Researcher: The target is an archaeal anaerobic ribonucleoside-triphosphate reductase activating protein, or possibly one domain of it: MTENVTPSVIQHSEVVGGHSPHYFQDKIKIKGFLKTSFIDWDGYITAVVFLPMCNLRCPMCHNHEIVLTPEKYPDIPLEEIEKYLVENRDFIDGVVITGGEPTLHKGLPDFCRWLKNIGMMVKLDTNGTYPERLQHLIDDKLVDFIAMDIKAPLNDEAYRAVSGTSVDVENIRRSINIIMKSGLNYEFRTTVIPTFHTAEDMVEMAKSIEGAKLFVLQQFNPDNTLDPKLGKVEPYSREELEEIAKECKPFVSKVKVRA

The starting minibinder is: MLKLLTAEQVIQLLLMAIGSEEGKKSAKEKLSKYTKEQKKAIWENAKANATEYAEEFGKEMKKFNVTPEEIEKLFKELAGL

Computed backbone of the complex, before any changes:
């Protein structure tokens, strides 16, 4: 069927419940846009957006370029993202919001609402350092899935070592509790690195999220990290990660090795 | 009007289905929107364009250790053909 309808010149965004990108575009910047992914949200086909900046400096960060030097990368226009999502909404199930730390952006709630109005499910990746901002997103029903990193055992020294900055671990405990009480689907996730995480450390971390639906042990990738010295670290084998997962299993409903 | 899946979208669906049981279930659901005739057309179009995607699709098949015959069988299972 030949498409002979000329798009209306204006007002398409106003039809979407008054939440056009014009209203929040100064409060959020997008530095990366992966149009289609089947690996970033199990069972869903998603687009992925990468937000700049982070309040942490994790040595294993693979997004360090948009965290450290976001000004070197052009912004992705929200109009481009909208056009793609609208044109492909029969195939794309949702959007994964990741990158640096999405909760740093004042425009994040409006961006999530805008995505929901387009008909997208929303998955949020977060380091969990801003529990009040997570609570807001949950209360307003702006996210459908939260993947929260647990970087280390919940003490200030261990957390600082793995996150590269001082972290108030009470905020991490509050975010864990908020997510577990939210009624959402979620996972807690750790990138397991032999120089930072022993099996004993991982068990301690599993205890800190006792009763959680899902704890994911993510395989470490030594390539292109913020700290290039991690390039010399030999990752745990799959078998070693599975043994660690077995030790974590008593504390949570499910443990998954993601490699 | 429901647009038929492109060859690239079929490849993405098949890769999702290979990757997990959740992905397999979701792929079946996406195909369930189509009639039997539409599902056959979708598959025939994907096969006809296989050469265009052969290098990249072949890498993914080897990565997951699957054969072309297993891929056709998987699509037919997902589609209920």
């Amino acid at each position: 069927m030949t498409e002979n309808v000329t798009p209306s010149v204006i007002q398409h965004s106003e039809v979407v419940g008054g939440h056009s990108p014009h209203y929040f575009q100064d409060k959020i910047k997008i530095k990366g846009f992966l149009k289609t992914s089947f690996i970033d949200w199990d069972g869903y086909i998603t687009a992925v957006v990468f937000l700049p900046m982070c309040n942490l400096r994790c040595p294993m960060c693979h997004n360090h370029e948009i965290v450290l030097t976001p000004e070197k990368y052009p912004d992705i226009p929200l109009e481009e993202i909208e056009k793609y999502l609208v044109e492909n909404r029969d195939f794309i199930d949702g959007v994964v919001i990741t990158g640096g730390e999405p909760t740093l952006h004042k425009g994040l709630p409006d961006f999530c609402r805008w995505l929901k109005n387009i008909g997208m499910m929303v998955k949020l990746d977060t380091n969990g350092t801003y529990p009040e901002r997570l609570q807001h997103l949950i209360d307003d029903k702006l996210v459908d899935f939260i993947a929260m990193d647990i970087k280390a055992p919940l003490n200030d020294e261990a957390y600082r070592a793995v996150s590269g900055t001082s972290v108030d671990v009470e905020n991490i405990r509050r975010s864990i509790n908020i997510i577990m009480k939210s009624g959402l689907n979620y996972e807690f996730r750790t990138t397991v690195i032999p120089t930072f995480h022993t099996a004993e450390d991982m068990v301690e971390m599993a205890k800190s999220i006792e009763g959680a639906k899902l704890f994911v042990l993510q395989q470490f990738n030594p390539d292109n990290t913020l700290d290039p010295k991690l390039g010399k670290v030999e990752p745990y084998s799959r078998e070693e990660l599975e043994e660690i997962a077995k030790e974590c299993k008593p504390f949570v409903s499910k443990v998954k090795v993601r490699a | 009007m429901l647009k038929l899946l492109t060859a690239e979208q079929v490849i993405q669906l098949l890769l999702m289905a290979i990757g997990s049981e959740e992905g397999k279930k979701s792929a079946k659901e996406k195909l369930s929107k189509y009639t039997k005739e539409q599902k056959k057309a979708i598959w025939e179009n994907a096969k006809a364009n296989a050469t265009e995607y052969a290098e990249e699709f072949g890498k993914e098949m080897k990565k997951f250790n699957v054969t072309p015959e297993e891929i056709e069988k998987l699509f037919k299972e997902l589609a209920g053909l």

Modeller: All structures and binding outcomes here are computed, not measured.

Researcher: Binder G19, in helix 1, has no steady target contact. Label G19I as a predicted gain, loss or neutral for binding.

Modeller: A predicted gain, so it becomes the incumbent. I19 packs against target F38, probably supplying a hydrophobic contact that glycine cannot make.

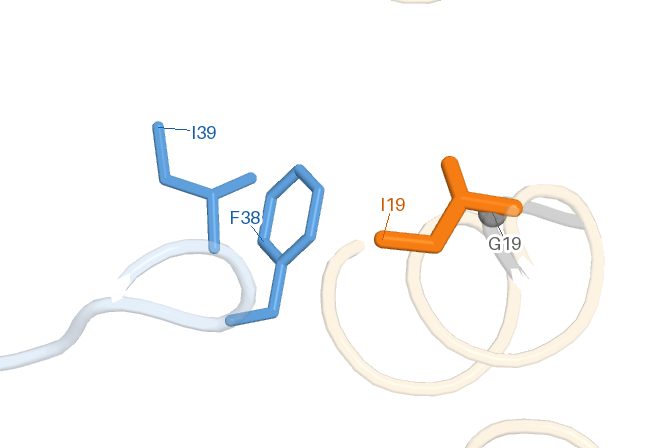
G19I near target F38 and I39, with old side chains in gray, new ones in orange and target residues in blue. Dashes in these pictures mark polar contacts in a single prediction; the text counts only contacts that most of the models share.

Researcher: Binder S26, in helix 2, hydrogen-bonds to the backbone of target G43, while binder I71, in helix 4, makes no lasting contact. Would ordering S26K+I71L be expected to give me a better binder?

Modeller: No, a worse one is predicted, so the incumbent stays. K26 touches target G43 and forms a salt bridge with target D93, but the hydrogen bond goes, and binder L2 leaves target D90. L71 stays off the target. The salt bridge may not repay those losses, though the mutations aren't separated.

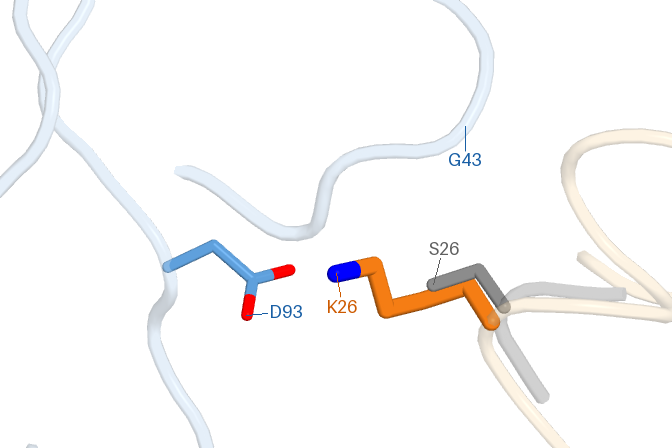
S26K with target G43 and D93.

Researcher: Can you tell me whether N49H improves or worsens predicted binding? Binder N49, in helix 3, doesn't engage the target.

Modeller: Neither; it looks neutral and isn't kept. H49 makes no steady contact either, which likely explains the indifference.

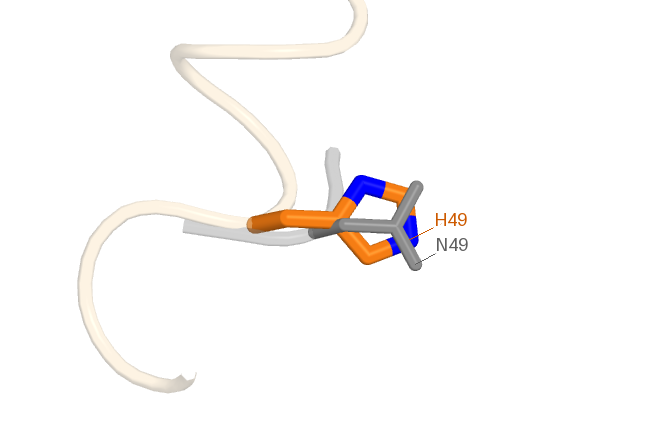
N49H, with no target residue close enough to draw.

Researcher: Binder E60, also in helix 3, lacks a stable contact. Is E60D a predicted gain, loss or neutral?

Modeller: A gain in the predictions, and it is carried forward. The shorter D60 only grazes target F38, too little to explain the result.

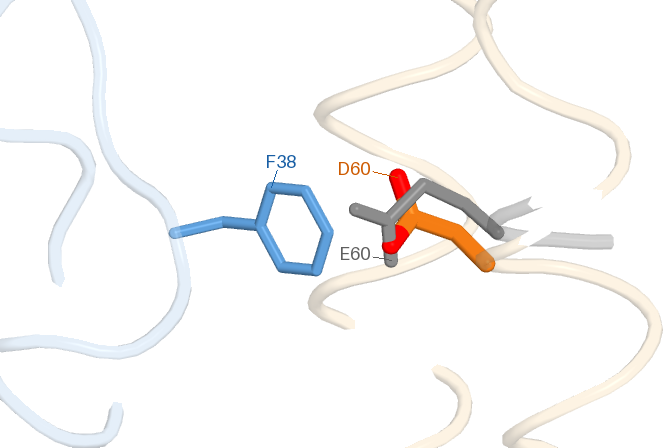
E60D beside target F38.

Researcher: Binder K30, in helix 2, packs against target I45, hydrogen-bonds to the backbone of target F91 and forms a salt bridge with target D93. Should I expect a better binder from K30I?

Modeller: No, a far worse one is predicted, and we keep the incumbent. The variant has no reliable bound arrangement. Isoleucine can make neither of lysine's polar interactions, which suggests they anchor the binder.

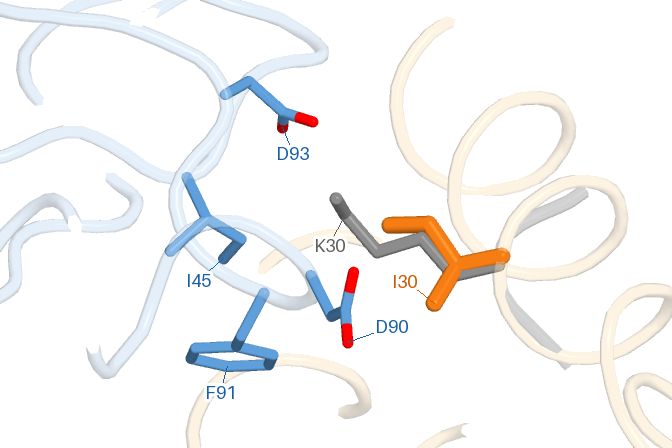
K30I laid onto the earlier design's pose, with target I45, D90, F91 and D93.

Researcher: Binder Q12, in helix 1, rests against target T36 and F38, and binder N49 is still uninvolved. Does Q12N+N49H improve or worsen modelled binding?

Modeller: It improves it in the model, and both mutations stay. N12 touches only target T36, and H49 remains out of contact. Since N49H alone looked neutral earlier, Q12N is the likelier cause. A shorter amide may fit more easily, but the contacts don't show why.

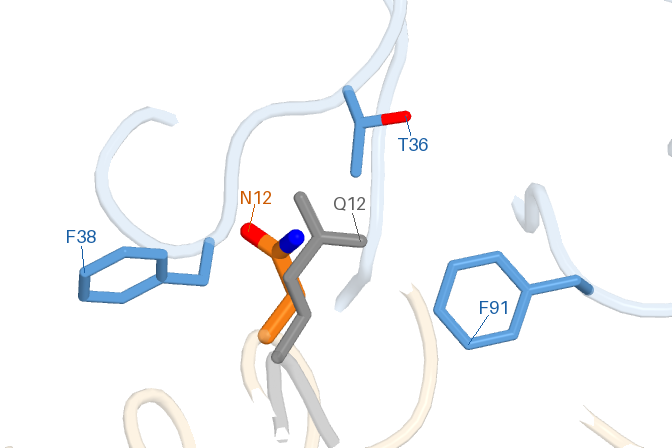
Q12N with target T36, F38 and F91.

Researcher: Binder E22, in helix 2, just brushes target D42, G43 and K254. Binder E56, in helix 3, has no steady contact. How would you label E22K+E56K for predicted binding?

Modeller: A predicted gain, making it the incumbent. K22 settles against target D42, G43 and Y44, and binder S20 gains a hydrogen bond to target D42. K56 stays off the target. Replacing negative charge with positive plausibly suits this acidic loop, but neither mutation can be credited alone.

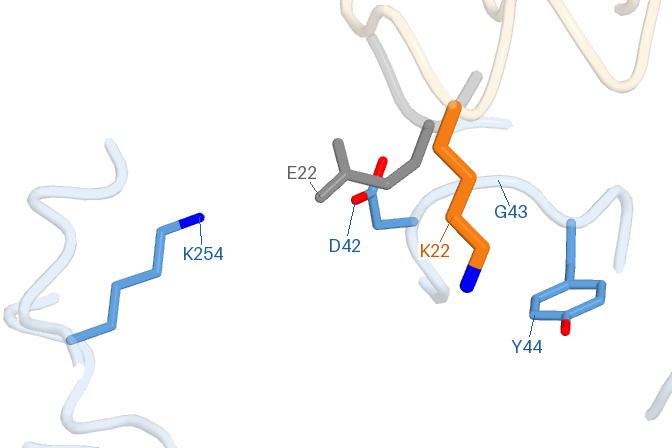
E22K with target D42, G43, Y44 and K254.

Researcher: In binder helix 1, Q9 hydrogen-bonds to target N88 and lies against target F91, while L15 packs against target F38. Would ordering Q9E+L15Q get me a better binder, going by the predictions?

Modeller: No, a much worse predicted binder, with no convincing placement on the target. It is dropped. Glutamate removes a hydrogen-bond donor and puts charge beside an aromatic ring, while glutamine makes a hydrophobic contact polar. Either or both could be responsible.

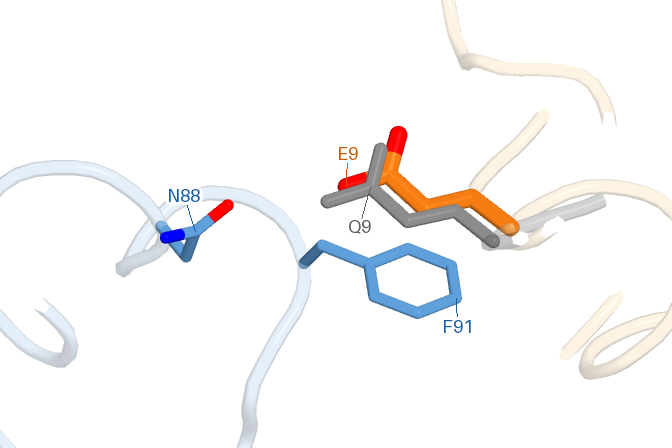
Q9E with target N88 and F91.

Researcher: Does Q9Y, replacing that same contact with target N88 and F91, improve or worsen predicted binding?

Modeller: It worsens it greatly in the predictions, so Q9 stays. No dependable complex emerges. Glutamine's size and amide probably suit this spot in a way that a bulky ring does not, which also fits the variant containing Q9E.

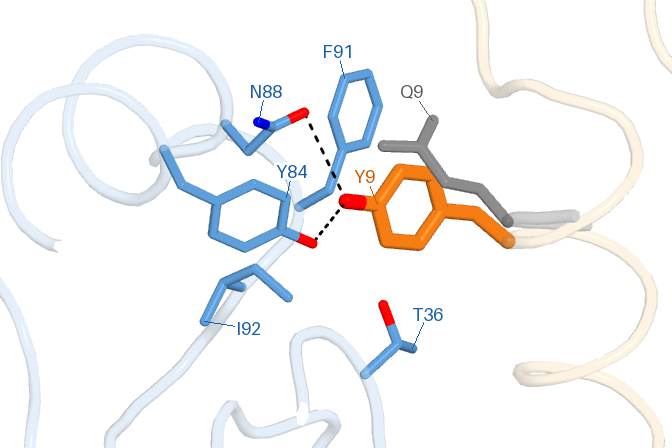
Q9Y with target T36, Y84, N88, F91 and I92.

Researcher: Binder A50, in helix 3, makes no regular target contact. Gain, loss or neutral for A50S in the model?

Modeller: Neutral as modelled, leaving the incumbent unchanged. S50 also makes none, so its hydroxyl presumably adds nothing to the interface.

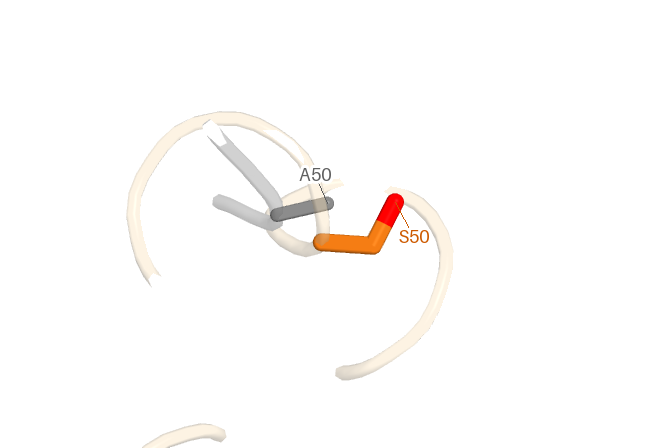
A50S, with no target residue near enough to show.

Researcher: Binder S26 hydrogen-bonds to the backbone of target G43, and binder K30 engages the backbone of target F91 and the charge of target D93. Is S26D+K30I expected to be a better binder?

Modeller: No, it is predicted to be far worse, with no trustworthy binding position, and is discarded. K30I did this alone, so losing the lysine is probably enough. Aspartate might also be unwelcome near target D93, but this variant can't tell us.

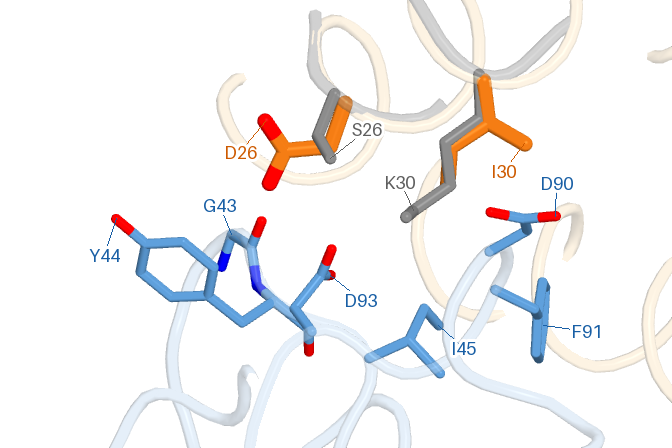
S26D+K30I laid onto the earlier design's pose, with target G43, Y44, I45, D90, F91 and D93.

Researcher: Binder L15 sits against target F38, and its helix 1 neighbour M16 against target G43, Y44 and I45. Does L15K+M16K improve or worsen computed binding?

Modeller: It sharply worsens computed binding, so the incumbent holds. The binder's placement becomes uncertain. Burying two charges against a largely hydrophobic surface is likely costly, though their shares are unknown.

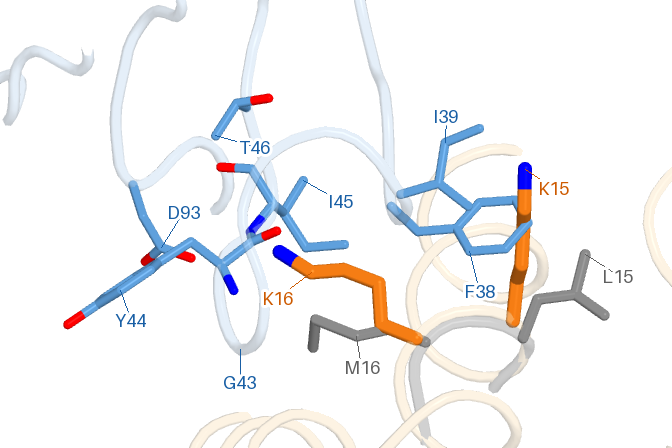
L15K+M16K laid onto the earlier design's pose, with target F38, I39, G43, Y44, I45, T46 and D93.

Researcher: Label the predicted effect of L15N, changing only that leucine against target F38.

Modeller: A predicted loss, so L15 is retained. N15 still touches target F38, and binder K30 regains contact with target I45, but binder D60 and F64 both lose target F38. Leucine seems to support a hydrophobic cluster around that ring, consistent with the losses in variants containing L15Q or L15K.

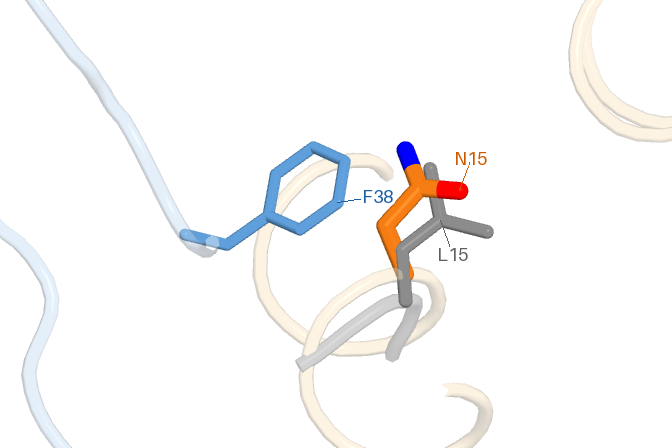
L15N beside target F38.

Researcher: Binder I18, in helix 1, has no persistent target contact. Would ordering I18V give me a better predicted binder?

Modeller: Yes, a better one is predicted, and it becomes the incumbent. V18 makes no steady contact either, but binder K3 gains a hydrogen bond to the backbone of target E87. The smaller side chain may subtly alter the binder's own packing; the link is unclear.

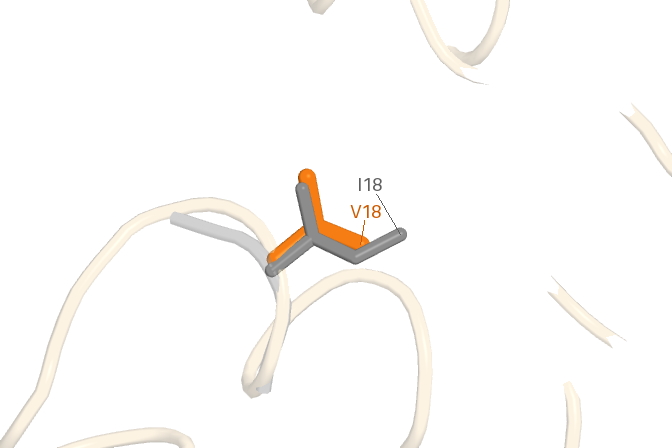
I18V, with no target residue within drawing range.

Researcher: Binder K63, in helix 3, lightly touches target A259. Does K63T improve or worsen predicted binding?

Modeller: Neither; it looks neutral, and K63 stays. T63 loses that glancing contact, which apparently contributes little.

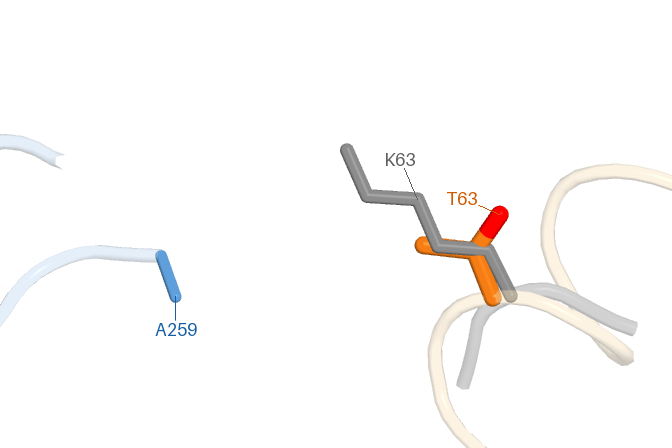
K63T near target A259.

Researcher: Binder L2, in the N-terminal loop, leans on target D90. Is L2M a predicted gain, loss or neutral?

Modeller: Neutral in the predictions, so it isn't adopted. M2 has no steady contact, and binder K3 loses its hydrogen bond to target E87. Both contacts therefore seem dispensable, casting doubt on that bond as the explanation for I18V.

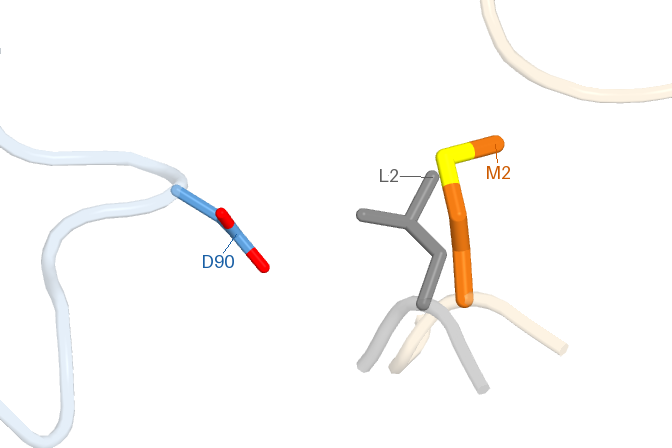
L2M near target D90.

Researcher: Which design is best overall?

Modeller: The one carrying Q12N+I18V+G19I+E22K+N49H+E56K+E60D. It is predicted to bind far better than the start, with a confidently modelled interface: MLKLLTAEQVINLLLMAVISEKGKKSAKEKLSKYTKEQKKAIWENAKAHATEYAEKFGKDMKKFNVTPEEIEKLFKELAGL

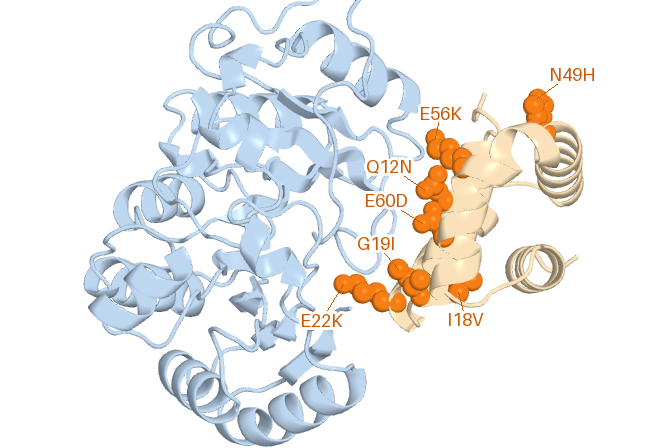
The final complex, with the target in pale blue, the binder in pale orange and side chains that differ from the start as orange spheres.

Researcher: What does this target want from a binder?

Modeller: The predictions favor hydrophobic cover for target F38, I39 and I45, supplied by binder L13, L15, M16, I19 and F64, with binder L5 against target F91. Within that group, the single mutations support leucine at 15 and isoleucine at 19.

They also favor particular polar partners: glutamine at binder position 9 for target N88 and F91, and lysine at 30 for target D93 and the F91 backbone. Less firmly, because the evidence comes from paired mutations, they favor asparagine at binder position 12 beside target T36, lysine at 22 near target D42, and serine at 26 for the backbone of target G43. Binder V18 and D60 are worth keeping, though their predicted benefit is unexplained.

The predictions argue against polar or charged residues at binder position 15, a bulky ring at 9, and trading the lysine at 30 for a hydrophobic side chain. The substitutions tried at binder positions 2, 49, 50 and 63 make little predicted difference on their own.